# Nanobody variants against a MoaD/ThiS family protein

The target is a MoaD/ThiS family protein from Planctomycetia: MKITIEYYGIPRQRVGIAREFYEFDGEEMGIHDVIRTVAKKHPAFEKHCMDGDILNKHMVVNLNGNQFFQSEDGLARDGDALLILSMDAGG

The starting nanobody, numbered sequentially rather than by an antibody scheme: EVQLLESGGGLVQPGGSLRLSCAASGFTVSSYLMSWVRQAPGKGPEWVSGIGGGDGSTYYADSVKGRFTISRDNSKNTLYLQMNSLRAEDTAVYYCARYDRYSNLYGEDYRGQGTLVTVSS

All structures and changes in binding described here are computed predictions, not laboratory measurements.

## Y106S

What happens when Y106S shrinks a CDR3 tyrosine to serine? The design ranks better. The tyrosine has no steady target contact, whereas the serine's backbone hydrogen-bonds to target R12. Binder R101 also gains a backbone hydrogen bond to target R19 and packs against target L83, so removing the ring may let the loop settle closer. This design becomes the template, the best so far, on which further mutations are made.

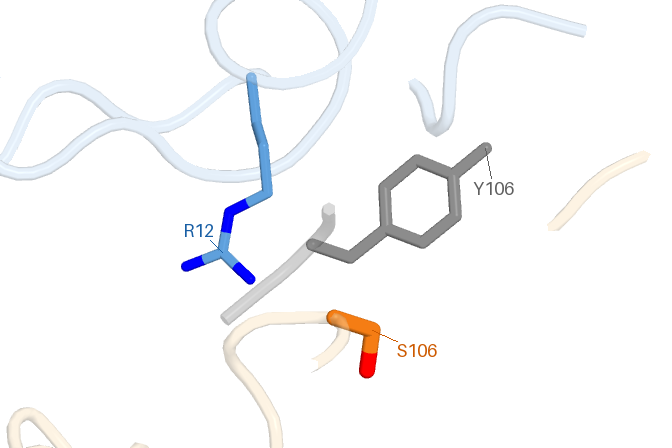
Y106S beside target R12, with the old side chain in gray, the new one in orange and target residues in blue. Dashes in these pictures mark polar contacts in a single prediction; the text follows the consensus of the predictions, so the two can differ.

## Y32R

How does a positive charge in CDR1 fare? Y32R is predicted to impair binding and is dropped. Neither residue holds a target contact, but binder R101 loses its hydrogen bonds to target R19 and N64, and its charge now lies near that of R19. The cost appears indirect.

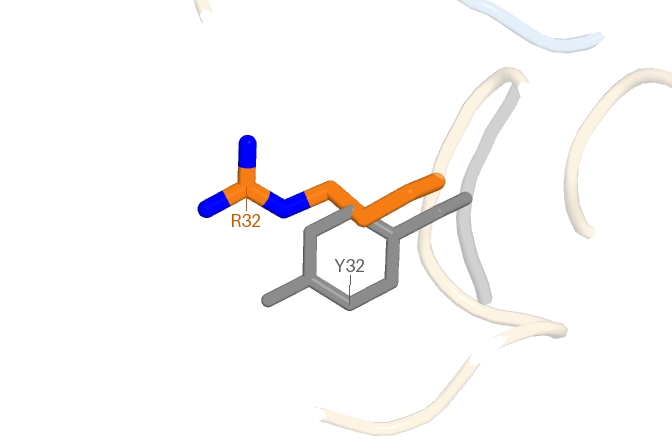
Y32R, with no target residue close enough to be drawn.

## G53A

Does the methyl group that G53A adds to CDR2 matter? The ranking hardly moves, and the template keeps glycine. Alanine preserves the backbone hydrogen bond with target G65 and adds one to target N66. Both use the binder's main chain, which may explain why a small side chain makes little difference.

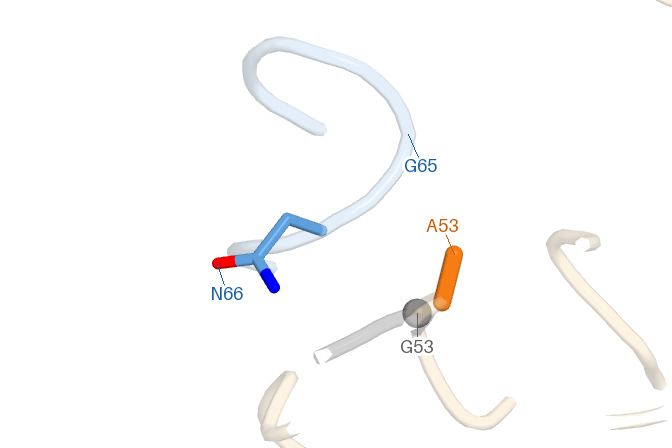
G53A with target G65 and N66.

## G53Q+S57F+Y59W

What if G53Q+S57F+Y59W enlarges three CDR2 residues at once? The result ranks worse than the template. Binder Q53 adds a hydrogen bond to the backbone of target N64, but F57 lacks the hydroxyl that bonds to the backbone of target F68. Binder W59 still rests on target V60 and F68 while losing Q70. These losses may outweigh the gains, though no single mutation can be blamed.

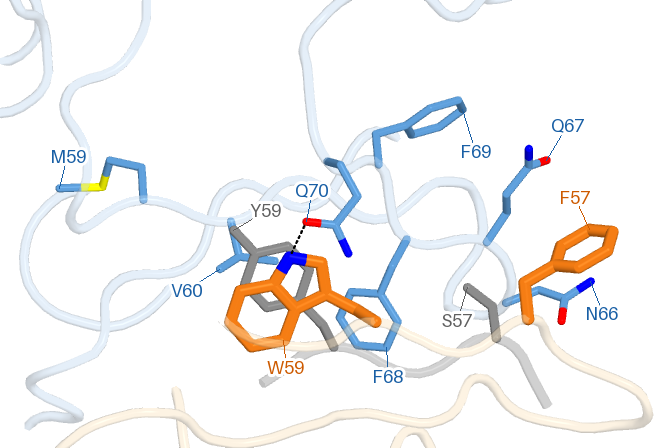
Y59W and S57F among target residues including V60, Q67, F68 and Q70.

## L105Y

Does CDR3 prefer a ring to leucine, as in L105Y? Predicted binding is essentially unchanged, so leucine stays. Its backbone hydrogen bond to target R12 gives way to a glancing contact, suggesting that this bond is dispensable in the present template.

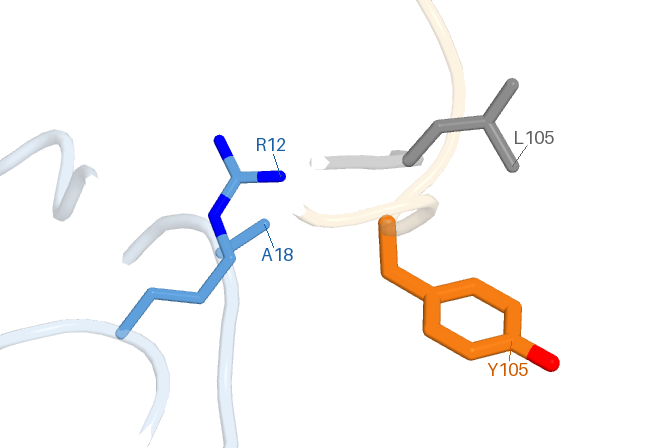
L105Y near target R12 and A18.

## S57N+Y99S+N104I

What comes of altering CDR2 and CDR3 together through S57N+Y99S+N104I? This design ranks far worse and cannot be placed reliably on the target. In the template, binder S57 bonds to the backbone of target F68, binder Y99 lies against target Y8 and L85, and binder N104 only grazes the surface. Losing the serine's bond or the tyrosine's packing could be responsible.

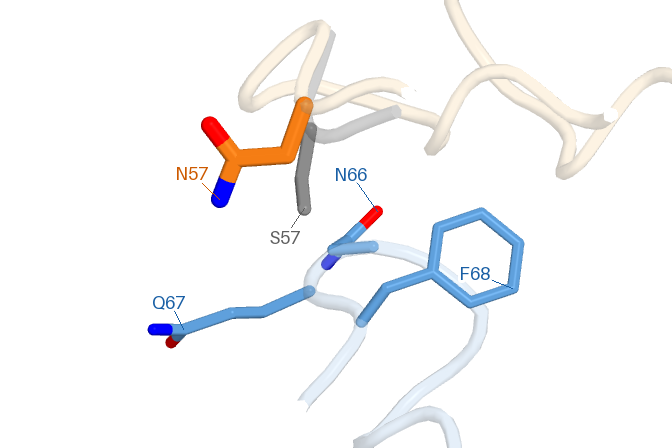
S57N overlaid on the template's pose, with target N66, Q67 and F68.

## R101K+S106I

How does CDR3 respond to R101K+S106I, which preserves its charge? The pair is predicted to impair binding. Binder R101 forms a salt bridge with target E6, bonds to the backbone of target N64 and packs against target L83, while lysine merely brushes target E6 and R19. Binder I106 also loses serine's bond to target R12, so either mutation may contribute.

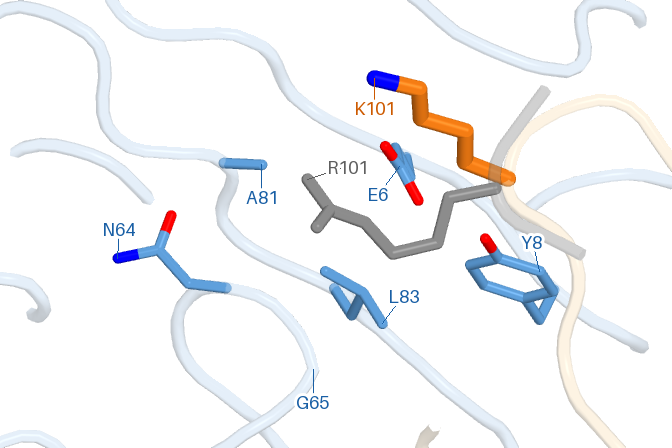
R101K with target residues including E6, N64 and L83.

## G50D

What does an aspartate do at the start of CDR2? G50D ranks far worse, leaving no dependable model of the complex. The glycine sits at the edge of target F68, and a carboxylate there would probably be both crowded and poorly solvated.

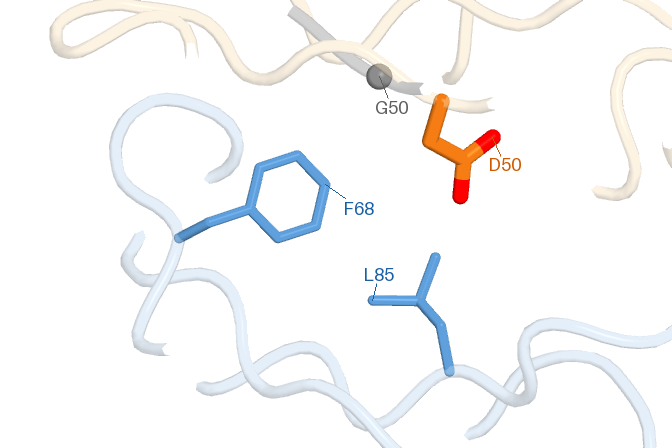
G50D beside target F68 and L85.

## I51H+L105E

What follows when I51H+L105E makes two hydrophobic residues polar? Binding is predicted to improve, and both mutations enter the template. Their own contacts do not explain it: position 51 in CDR2 still skims target F68, and position 105 in CDR3 keeps its backbone bond to target R12. Binder G53 and S57, however, gain backbone hydrogen bonds with target N66, hinting at a better-seated CDR2.

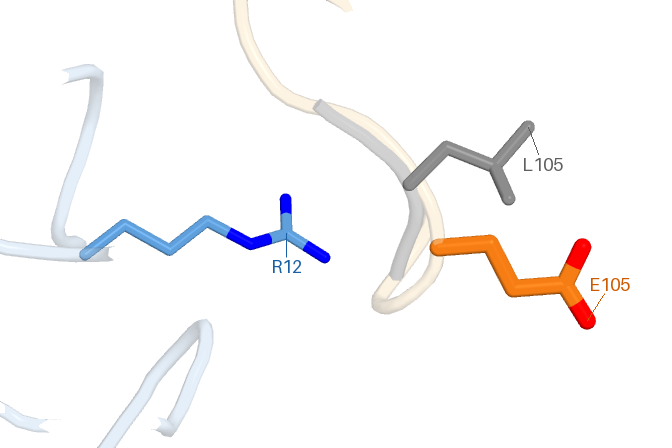
L105E with target R12.

## R101S

Can a small polar residue stand in for the CDR3 arginine? R101S ranks worse. Serine touches target E6 and makes a backbone bond to target Y8, but gives up the salt bridge and the packing against target N64, G65 and L83. Arginine's reach and charge probably both count.

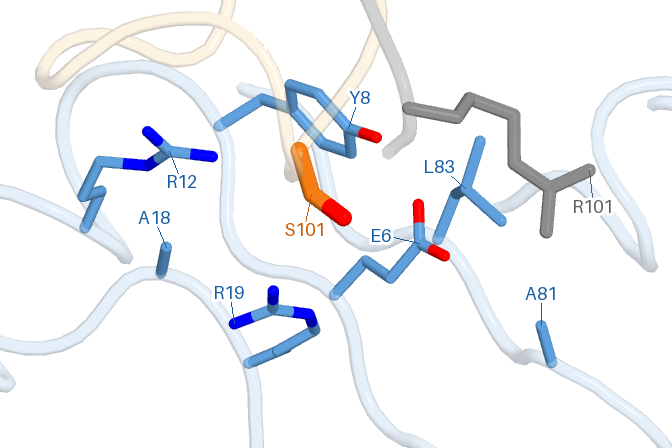
R101S among target residues including E6, Y8, R19 and L83.

## S57G+R101E

And if S57G+R101E reverses that charge while removing a CDR2 side chain? The design ranks far worse, with no trustworthy placement. Glutamate would face the like charge of target E6, and glycine cannot supply serine's side-chain bonds to target Q67 and F68. Both are plausible causes.

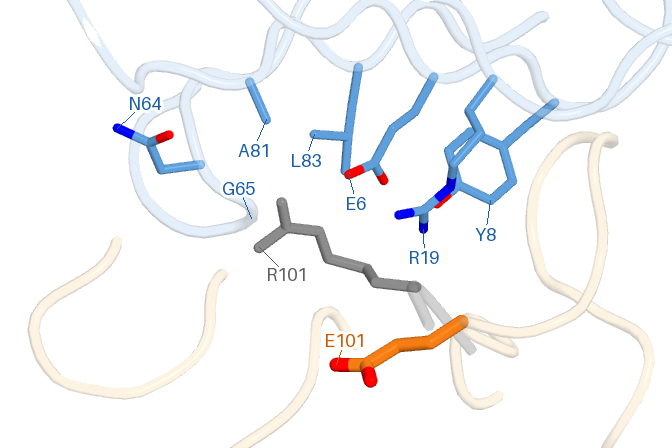
R101E overlaid on the template's pose, near target E6, R19, N64 and L83.

## H51I+G52N

Where does H51I+G52N land, restoring one CDR2 residue and enlarging its neighbor? It ranks far worse than the template. Position 51 remains marginal, while N52 turns glycine's light touch into packing and a hydrogen bond with target N66. Yet binder G53 and S57 lose their bonds to that residue, and S57 its bond to target Q67. One new contact seems to displace an existing network, although the reversion may also contribute.

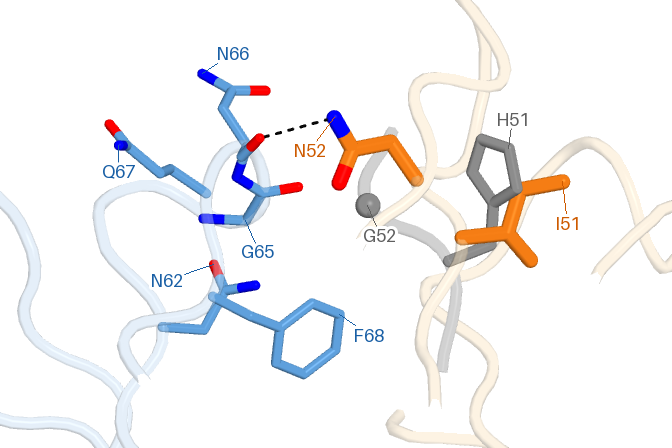
G52N and H51I with target N62, G65, N66, Q67 and F68.

## G56Q

What about a side chain farther along CDR2? G56Q is predicted to impair binding severely. Glycine lightly touches target N66, whereas glutamine finds no steady partner. The bonds from binder G53 to target N66 and from binder S57 to target Q67 disappear, perhaps because the loop needs a backbone shape that glycine adopts most easily.

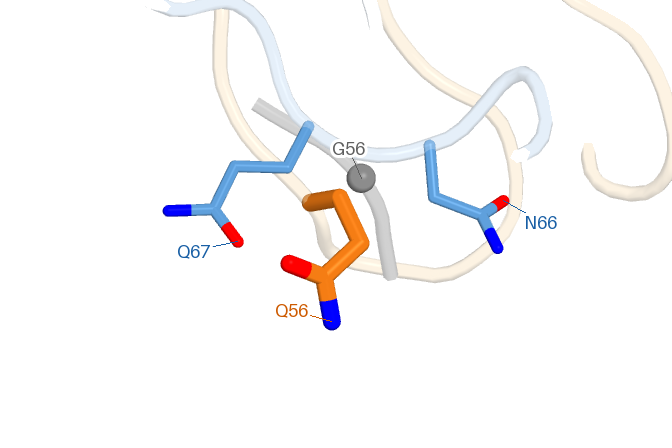
G56Q near target N66 and Q67.

## G52N+R101K

How do G52N in CDR2 and R101K in CDR3 behave together? They rank far worse, and the binder's position becomes uncertain. In the template, G52 lies close to target G65, N66 and F68, and binder R101 pairs with target E6. Disturbing both sites may leave neither loop well anchored.

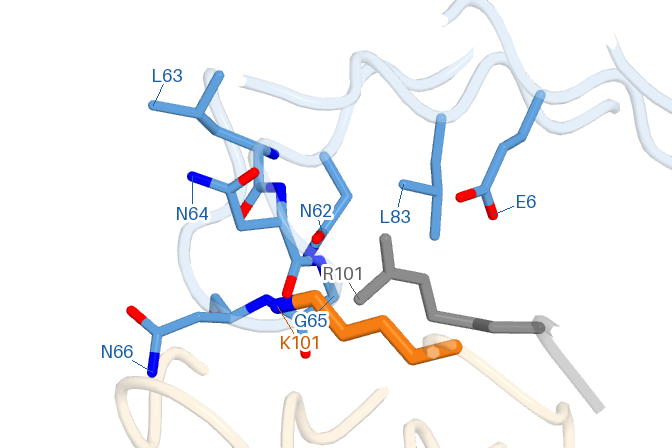
R101K overlaid on the template's pose, near target E6, N64 and L83.

## G52L+Y99G

Suppose G52L+Y99G adds bulk to CDR2 and takes it from CDR3: what then? Predicted binding is greatly impaired, and no reliable complex emerges. Leucine may crowd the target's G65 to F68 stretch, while glycine removes the ring that covers target Y8 and L85. The two effects cannot be separated here.

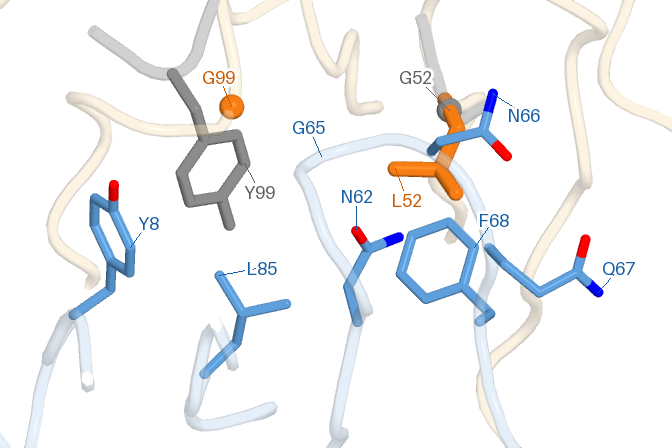
G52L and Y99G overlaid on the template's pose, with target residues including Y8, N66, F68 and L85.

## S57A

How much does one CDR2 hydroxyl count? S57A ranks far worse. Serine hydrogen-bonds to target Q67 and to the backbones of target N66 and F68, whereas alanine retains only faint contact. Binder G53 loses its bond to target N66 too. Because this mutation stands alone, it suggests that the hydroxyl helps hold the loop in register.

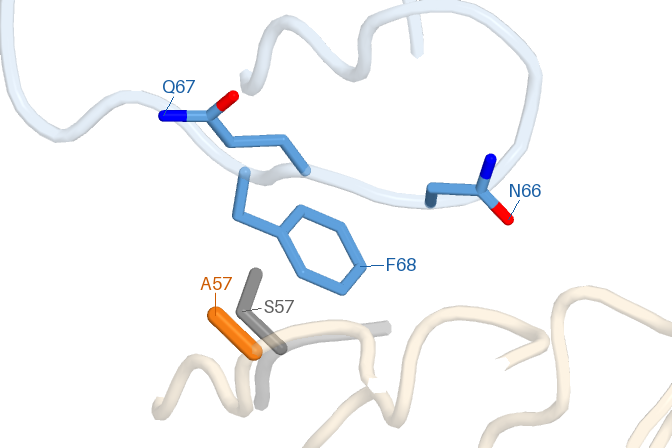
S57A with target N66, Q67 and F68.

## R101K

Is lysine equivalent to arginine when R101K is the only mutation? It ranks worse, so arginine remains. Lysine keeps the salt bridge with target E6, but loses the contacts with target N64, G65 and L83 and brings its charge near target R19. Charge alone appears insufficient, and arginine's flat guanidinium group offers more ways to bond and pack.

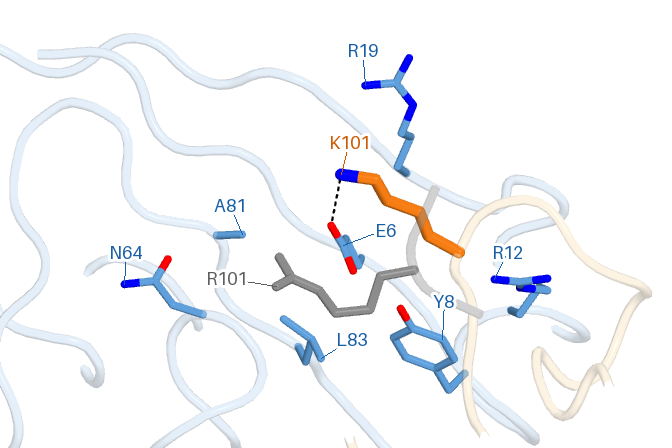
R101K among target residues including E6, R12, R19 and N64.

## Y102D+E105L+E108P

What does reworking CDR3 with Y102D+E105L+E108P do? The design ranks better and becomes the template. The restored L105 keeps the backbone bond to target R12 and adds packing against target E6, A18 and R19. Binder D102 loses tyrosine's slight contact with target R19, while P108 grazes target Y8, as glutamate does, and also G90 and G91. Framework V37 now packs against target G90, and framework P45 forms a backbone bond with it. Proline may stiffen the loop favorably, but the credit belongs to the three mutations together.

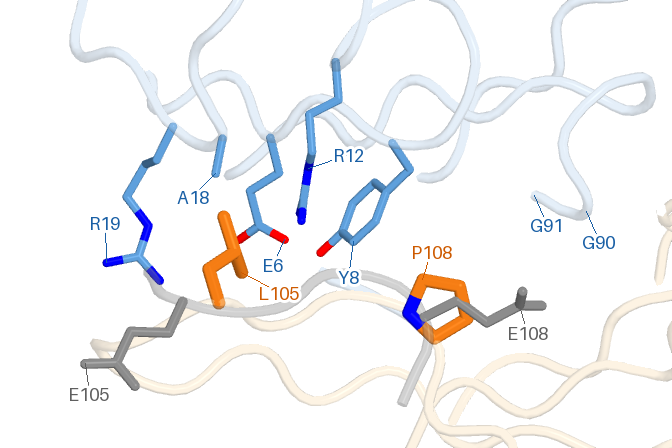
E105L and E108P with target residues including E6, A18, R19, G90 and G91.

## What the target wants from a binder

The best design carries I51H+Y102D+Y106S+E108P, ranks far better than the start and has a confidently predicted interface.

Its sequence is: EVQLLESGGGLVQPGGSLRLSCAASGFTVSSYLMSWVRQAPGKGPEWVSGHGGGDGSTYYADSVKGRFTISRDNSKNTLYLQMNSLRAEDTAVYYCARYDRDSNLSGPDYRGQGTLVTVSS

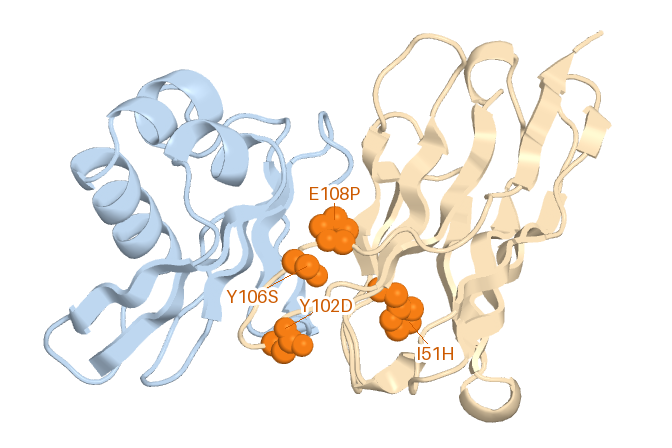
The whole final complex, with the target in pale blue, the binder in pale orange and side chains that differ from the start as orange spheres.

The predictions favor a compact CDR2 that hydrogen-bonds along target G65 to F68. That means serine at binder position 57, glycine at 50 and 56, and glycine or alanine at 53. Glycine is probably preferred at 52 as well, although it is never mutated alone. Binder Y59 supplies aromatic packing against target V60, F68 and Q70.

In CDR3, they favor arginine at 101, which pairs with target E6 and reaches target N64 and L83, and serine over tyrosine at 106. Binder Y99 covers target Y8 and L85, and both designs that remove its ring rank far worse, though each carries other mutations. Position 105 is more permissive, with leucine packing well in the final loop. Elsewhere, binder L33 meets target G65 and F68, while framework V37, P45, W47 and A61 offer a largely nonpolar surface to the target's tail, from M87 to G91.

The predictions argue against crowding the CDR2 glycines, removing the hydroxyl at 57, replacing R101 even with lysine, or putting arginine at 32.